Designing an antibody against a DUF6194 family protein

The target is a DUF6194 family protein from Actinomycetes, possibly a single domain of it. The site on it combines helical surface with neighbouring loops.

Target sequence: MTIVTKNYPGDESSRLERPDMFRVNIPAGKEAFIGWTGHAPGGPAGEDDPSVTDAVIAHPVYGSVGWLAVVNPGKRTGEATRELLRTACQRARARHERRHGA

Starting antibody variable domains: VH: QVQLLESGGKLVKPGGSLRLSCAASGFTFSKNRMIWIRQAPGKGLEWISYIINDGSAAIYADSLMGRFTISRDNAKNSLYLQMNSLRTEDTAVYYCARASILSDSSGRQYNAIDHWGQGTLVTVSS VL: DIVMTQSPLSLPVTPGEPASISCRSSQSLLRSNGKSRLEWYLQKPGQSPQLLIYLGSNRFSGVPDRFSGSGSGTDFTLKISRVEAEDAGVYYCMQDVHNYYTFGGGTKVEIK

Computed backbone of the complex, before any changes:
Amino acid sequence: MTIVTKNYPGDESSRLERPDMFRVNIPAGKEAFIGWTGHAPGGPAGEDDPSVTDAVIAHPVYGSVGWLAVVNPGKRTGEATRELLRTACQRARARHERRHGA
Amino acid sequence: QVQLLESGGKLVKPGGSLRLSCAASGFTFSKNRMIWIRQAPGKGLEWISYIINDGSAAIYADSLMGRFTISRDNAKNSLYLQMNSLRTEDTAVYYCARASILSDSSGRQYNAIDHWGQGTLVTVSS
Amino acid sequence: DIVMTQSPLSLPVTPGEPASISCRSSQSLLRSNGKSRLEWYLQKPGQSPQLLIYLGSNRFSGVPDRFSGSGSGTDFTLKISRVEAEDAGVYYCMQDVHNYYTFGGGTKVEIK
């Protein structure tokens, strides 16, 4: 998971140059990605407006590998964003513990 | 055959709480986004909340945030709505609905609400 | 939030005649793939709603071809080419563009 506050080359469609903008990027896993977007990873990226705020969308670049994105989570998506981040963190911890529990 | 059956609607006093249930059958419940929608008597449809297929996250209508909680139990094929601090304006028929992934002519996939239950009536009155 | 506005509020129709229902959104529902995220539902008297049209113009399975959806962006129309008695009820448009649903206020189609 990452949080970005500016555009990067090849990743500018969220228009983070606007004042006080940031985007939360979330490795959600295949099932949650399908549940939020209605399609499998590797489907047509860019169906959503990547600059929209307070919406859980496919990541404009990494949606093909199952990442979600939220620009400036607000009242509608703030709690869902926290839940998605918690789940992503728990999955990362579980993978780490399996490798080190041998 | 797809079936959604809501239950738990009854008369409740203002300030009270109520838990609605929706029993699902005829499809793989754990694959579908599930939705609550209500309709006050003589009025239109108002979306309340949905919960994604694995139950890990939910979205609520702004006007109802903090009072209602959606949940699901995929092992029991059941959807729930916990309603707290009820007010007279919460009087409505409450529908359980599912969204399914539908395809357009090019094979692109989209969620659409394709089945609704029969509804359960909640009356909030002194 | 995106507001959906339907007109007319009530539409009396003689059987066999066409009907046309308008839906307008306060923001574009158009996606980059050229499709608009708009659904149409019918609620017949005493029944729960049923899906008619998704993505603006796609008929759901089992929906007769006398129903057609058109429009894009912010202006949408549902047409019934020859109204039958079973088409009576309240028609709702709905959007799902940004993780929330909003419905139009409904158009009541009555058979004269």

At the start, the heavy chain covers the helix around target G35 and W36, the light chain meets the loop around target E47, and both reach target R76. Numbering is sequential along each chain. All structures and binding effects here come from computation, not experiment. Each candidate is compared with the parent sequence, the best design so far.

What does heavy-chain A58L + heavy-chain I59F + light-chain N33Y do?

Prediction: The candidate is far less likely to bind, by the model, and is discarded. In the parent sequence, heavy-chain A58 grazes target A80, heavy-chain I59 rests against target W36, R76 and T77, and light-chain N33 hydrogen-bonds to target E47. The larger replacements may crowd the interface, but no reliable structure emerges to show this.

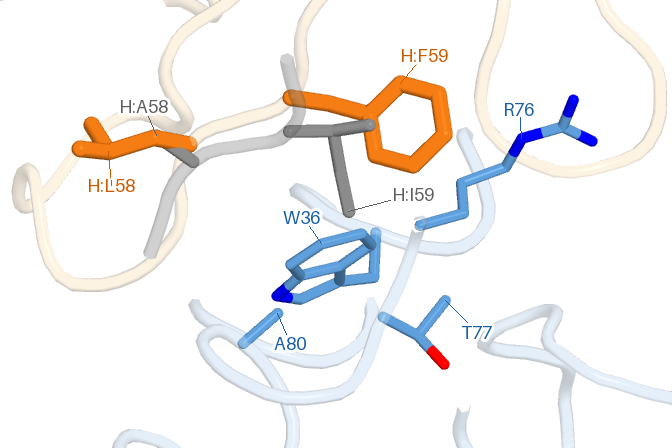
Heavy-chain I59F and A58L near target W36, R76, T77 and A80, with old side chains gray, new ones orange and target residues blue. In every panel, a dashed line is a polar contact in that particular model; the text counts only contacts that most of the models share.

How does heavy-chain N111F, in CDR-H3, fare?

Prediction: Predicted affinity increases, and this becomes the parent sequence. Asparagine only brushes target I34, G35 and G38, whereas phenylalanine lies against target G35, T37 and G38. Glycines leave backbone exposed, which probably suits a flat ring. The gain comes despite heavy-chain Q109 losing contact with target H39.

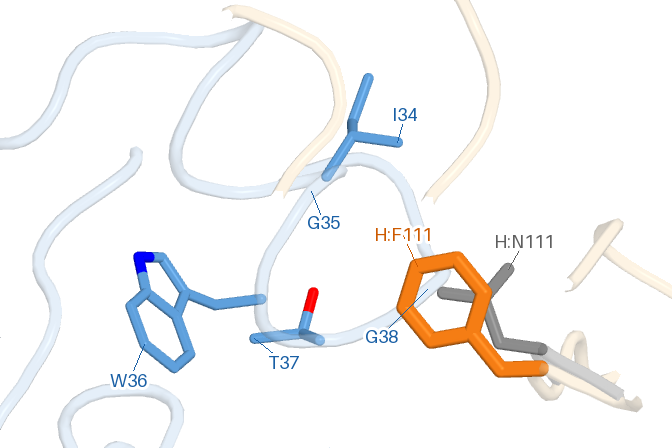
Heavy-chain N111F beside target I34 through G38.

Does heavy-chain S106D make a difference?

Prediction: Predicted affinity is about the same, so the parent sequence stays. Neither residue at this CDR-H3 position keeps contact with the target, which may be why the added charge matters little.

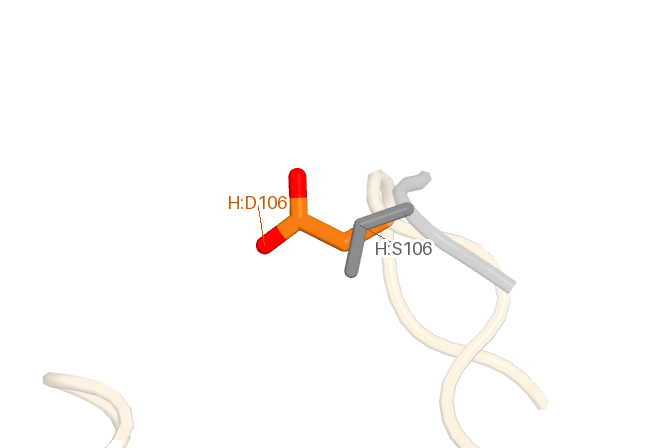
Heavy-chain S106D, with no target residue near enough to draw.

What follows from heavy-chain I52V, in CDR-H2?

Prediction: The candidate roughly ties in silico and is not kept. Isoleucine touches target A32, G35 and W36, while the shorter valine retains only W36. Heavy-chain Y50 also loses target W36, and heavy-chain N53 its hydrogen bond to target E31. These losses leave the tie unexplained.

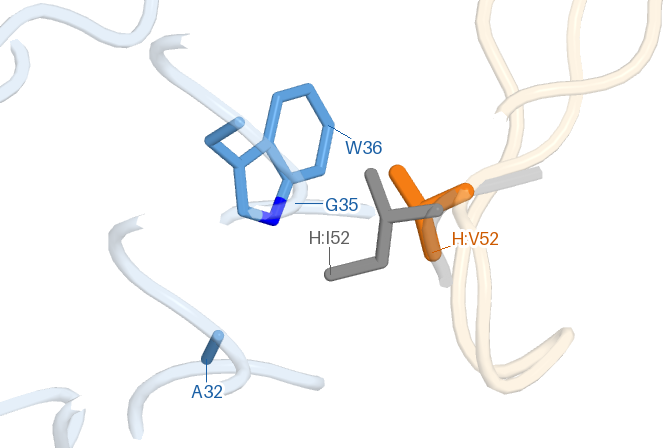
Heavy-chain I52V with target A32, G35 and W36.

What about heavy-chain G107S, in CDR-H3?

Prediction: Modelled binding is essentially unchanged, and glycine stays. It only skims target P44, and serine makes no lasting contact, so little seems to be at stake.

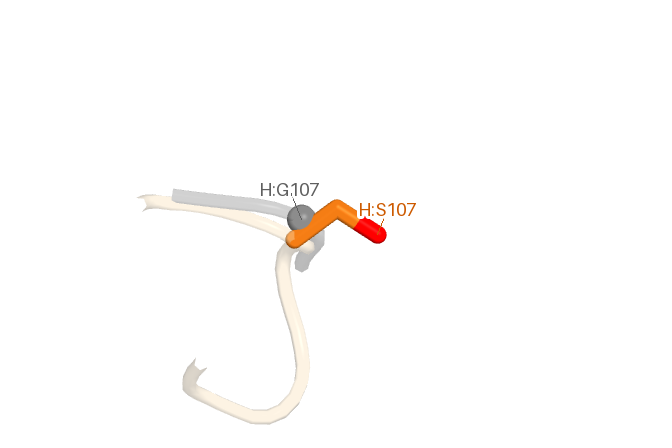
Heavy-chain G107S, with no target residue within drawing range.

How does light-chain R37L + N99R + Y100G compare?

Prediction: It is a far poorer predicted binder and is dropped. In CDR-L1, leucine gives up arginine's salt bridge to target E47. In CDR-L3, N99R trades contact with target A55 and V56, including a hydrogen bond to the V56 backbone, for contact and a backbone hydrogen bond with target R76. Y100G removes the ring that leaned on that same arginine. Any of these changes could contribute.

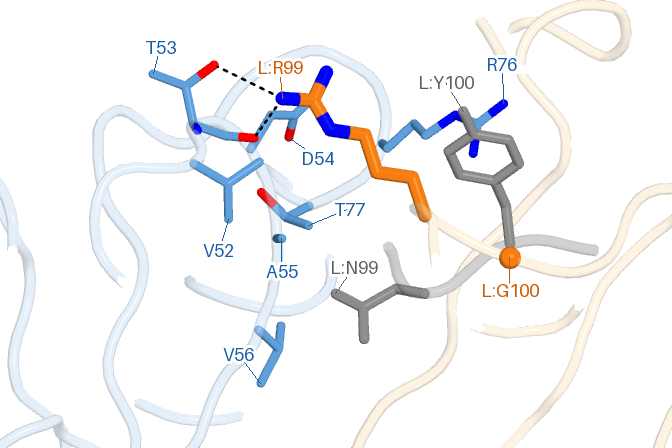
Light-chain N99R and Y100G near target V52, A55, V56 and R76.

What happens with heavy-chain N53K, in CDR-H2?

Prediction: Predicted affinity decreases, so asparagine stays. Lysine still touches target E31 but loses the hydrogen bond to its backbone, and light-chain R31 and N33 lose hydrogen bonds to target E47. A short, well-placed amide apparently serves better than a positive charge, even beside a glutamate.

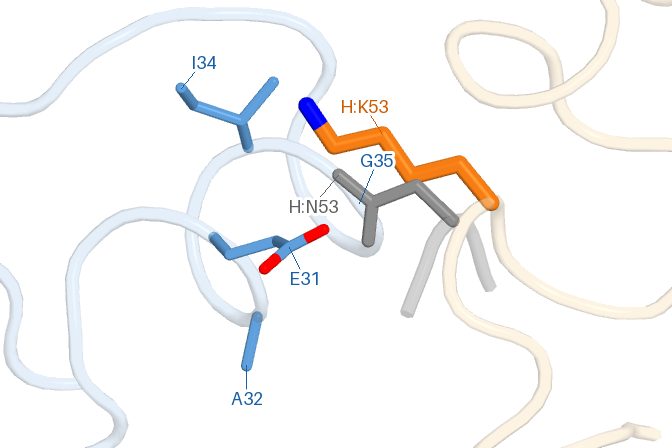
Heavy-chain N53K with target E31, A32, I34 and G35.

Where does heavy-chain D54I + heavy-chain S106D + light-chain N58T lead?

Prediction: It outperforms the parent sequence in silico, and all three mutations carry forward. In CDR-H2, isoleucine settles against target E31 and A32, which aspartate hardly reached, and removes a negative charge near that glutamate. Light-chain S32 also gains a hydrogen bond to the target G46 backbone. The other two mutated positions make no lasting contact, so D54I is the plausible contributor, though it is not tested alone.

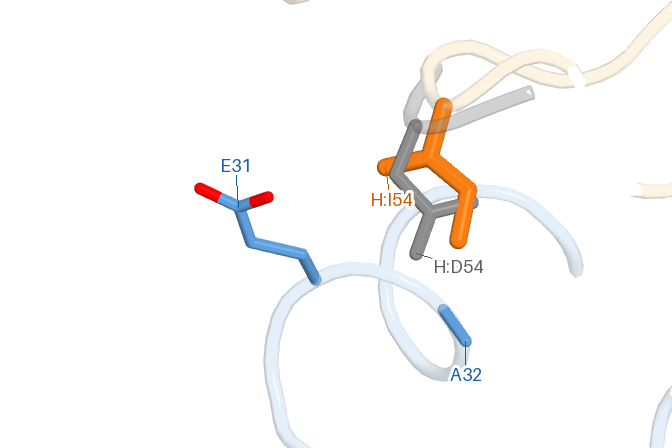
Heavy-chain D54I beside target E31 and A32.

What is the effect of heavy-chain Q109G, in CDR-H3?

Prediction: The candidate is about as likely to bind, by the model, and is not adopted. Glutamine's contact with target H39 gives way to a faint touch on target G38. Hydrogen bonds to target W36 and G46 disappear elsewhere, perhaps offset by a salt bridge from light-chain R37 to target E47.

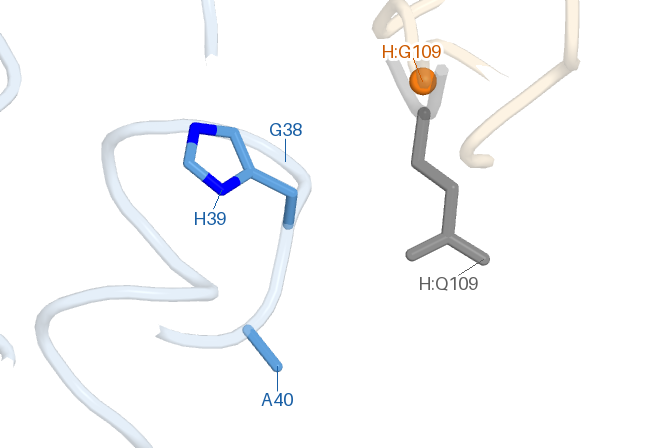
Heavy-chain Q109G near target G38, H39 and A40.

How does heavy-chain Y50R + light-chain R31K + light-chain S32V perform?

Prediction: It underperforms in silico and is set aside. Heavy-chain Y50 lies against target W36, which arginine scarcely reaches. In CDR-L1, lysine keeps contact with target E47 and adds a salt bridge to target D48, while valine replaces serine's hydrogen bond to target G46 with packing. The lost aromatic contact may matter, but the effects cannot be separated.

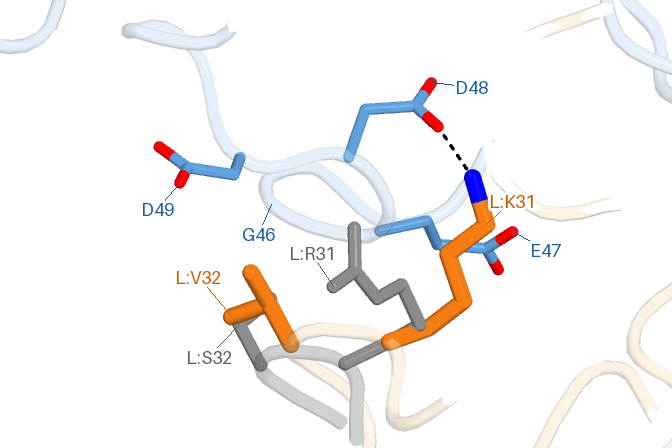
Light-chain S32V and R31K along target G46 through D49.

What comes of heavy-chain R33Y + heavy-chain Q109K + light-chain R31K?

Prediction: Predicted affinity decreases sharply, and the parent sequence stands. Beforehand, heavy-chain R33 in CDR-H1 hydrogen-bonds to the target W36 backbone, heavy-chain Q109 touches target H39, and light-chain R31 touches target E47. The mutated antibody cannot be placed with confidence, so its contacts offer no explanation.

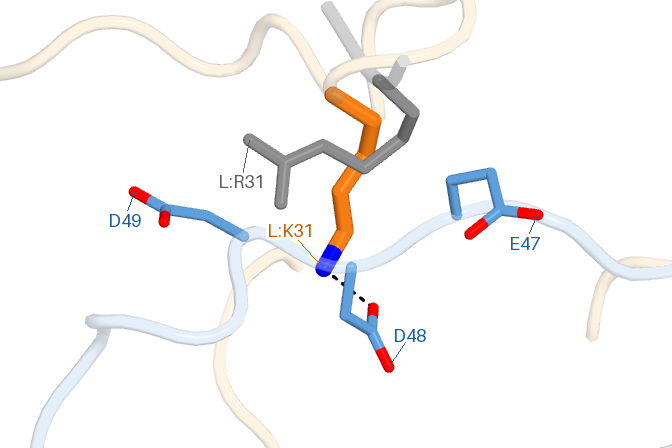
Light-chain R31K with target E47, D48 and D49.

What if the only mutation is heavy-chain I59N, in CDR-H2?

Prediction: This makes a much poorer predicted binder, so isoleucine remains. Asparagine keeps contact with target R76 but loses target W36, and light-chain S32 loses its hydrogen bonds to target G46 and E47. A polar amide is probably a poor substitute for hydrocarbon against the tryptophan ring.

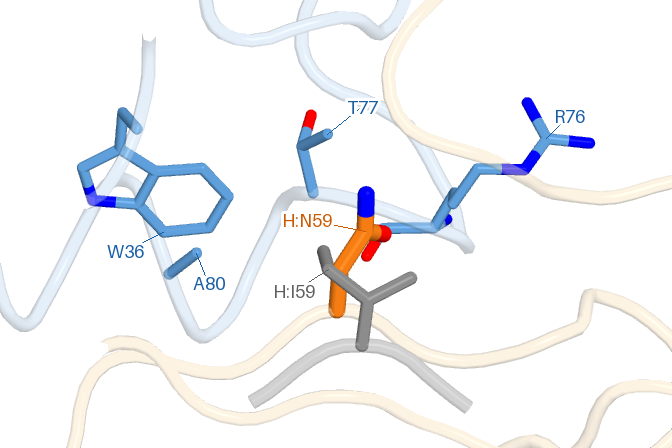
Heavy-chain I59N among target W36, R76, T77 and A80.

And heavy-chain Y50E, also in CDR-H2?

Prediction: The candidate underperforms by a wide margin in silico and is rejected. Tyrosine meets target W36, whereas glutamate holds no target contact. Losing the ring and placing a charge beside a hydrophobic patch probably outweigh a new hydrogen bond from heavy-chain R33 to target G35.

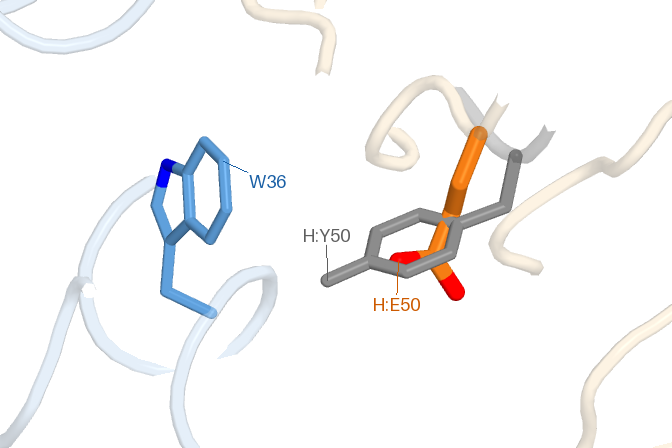
Heavy-chain Y50E beside target W36.

What does heavy-chain R33G + Q109N + F111Y bring?

Prediction: Binding becomes far less likely, by the model, and none of the mutations is kept. Glycine loses the hydrogen bond to target W36, and asparagine loses target H39. Tyrosine keeps target G35 and G38 and bonds to the I34 backbone, but loses T37. Contacts shift elsewhere too, so no single mutation can be blamed.

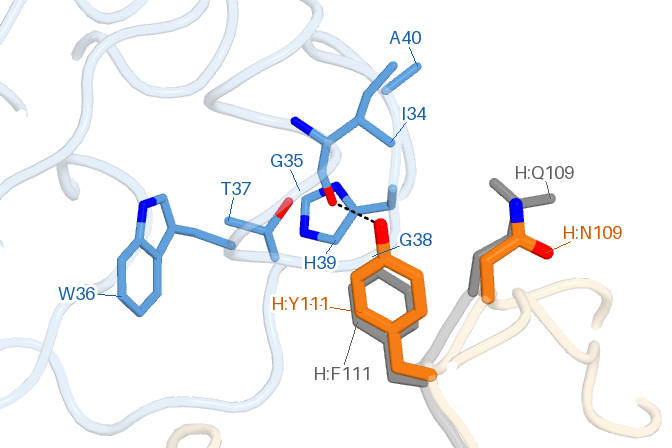
Heavy-chain F111Y and Q109N along target I34 through A40.

How does light-chain R31L, in CDR-L1, turn out?

Prediction: It is a better predicted binder and becomes the parent sequence. Arginine touches target E47, while leucine covers both G46 and E47. Light-chain N33 gains contact with target G46, and heavy-chain R108 with target A45. A closer fit along this loop seems to outweigh lost hydrogen bonds to target W36 and G46 and a lost contact between heavy-chain I54 and target E31.

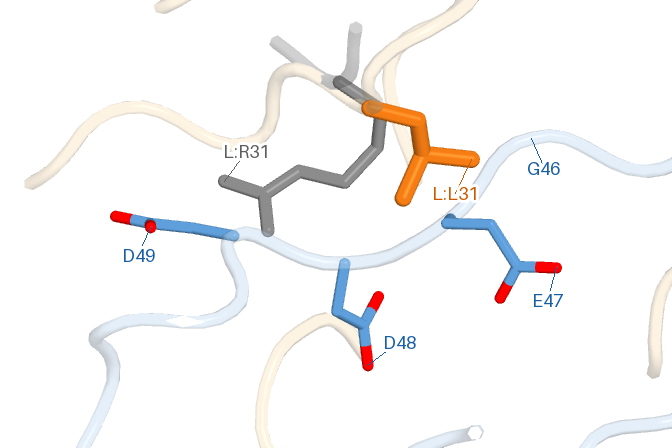
Light-chain R31L beside target G46 through D49.

What changes with heavy-chain Y110E, in CDR-H3?

Prediction: Predicted affinity stays about level, and tyrosine is retained. It only grazes target G38 and G46, while glutamate hydrogen-bonds to the G46 backbone. Heavy-chain R33 regains its bond to target W36, but heavy-chain R108 loses target A45, so the changes may cancel.

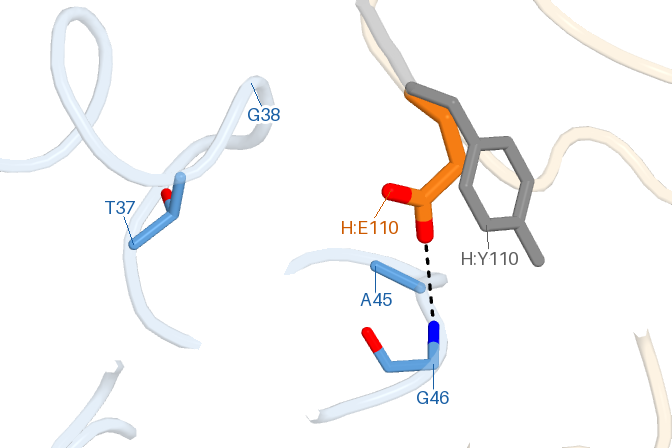
Heavy-chain Y110E near target T37, G38, A45 and G46.

The best design carries heavy-chain D54I + S106D + N111F and light-chain R31L + N58T. It is a far better predicted binder than the starting antibody, and its interface is modelled with confidence.

Final sequence: VH: QVQLLESGGKLVKPGGSLRLSCAASGFTFSKNRMIWIRQAPGKGLEWISYIINIGSAAIYADSLMGRFTISRDNAKNSLYLQMNSLRTEDTAVYYCARASILSDSDGRQYFAIDHWGQGTLVTVSS VL: DIVMTQSPLSLPVTPGEPASISCRSSQSLLLSNGKSRLEWYLQKPGQSPQLLIYLGSTRFSGVPDRFSGSGSGTDFTLKISRVEAEDAGVYYCMQDVHNYYTFGGGTKVEIK

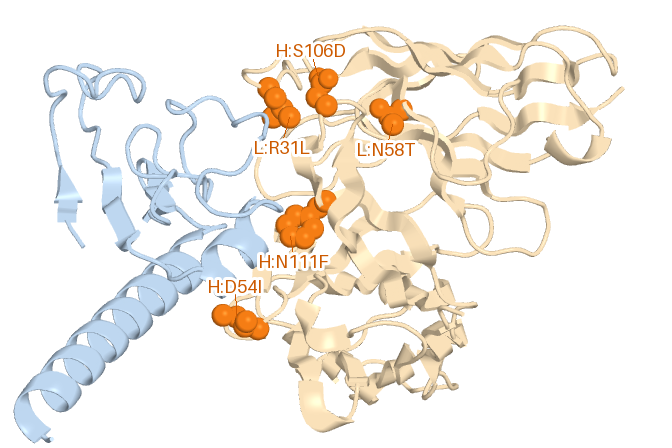
The final complex, with the target pale blue, the antibody pale orange and side chains that differ from the start as orange spheres.

Against this target, the predictions favor nonpolar cover over the helix around target W36. That means an aromatic ring at heavy-chain 111 over target G35, T37 and G38, with heavy-chain Y50 and I59 preserved near W36. Heavy-chain 52 accepts isoleucine or valine, and isoleucine at heavy-chain 54 probably helps beside target A32. At the target G46 and E47 loop, leucine is favored over arginine at light-chain 31.

Polar contacts complete the modelled interface. Heavy-chain N53, light-chain S32 and light-chain N99 bond to the backbone of target E31, E47 and V56, respectively. Target R76 pairs with acidic heavy-chain D62 and light-chain D1, and rests against light-chain Y100.

The predictions argue against lysine at heavy-chain 53, against putting a charge or small polar group in place of heavy-chain Y50 or I59, and against the light-chain R37L + N99R + Y100G combination. The single mutations tried at heavy-chain 106, 107, 109 and 110 make little predicted difference.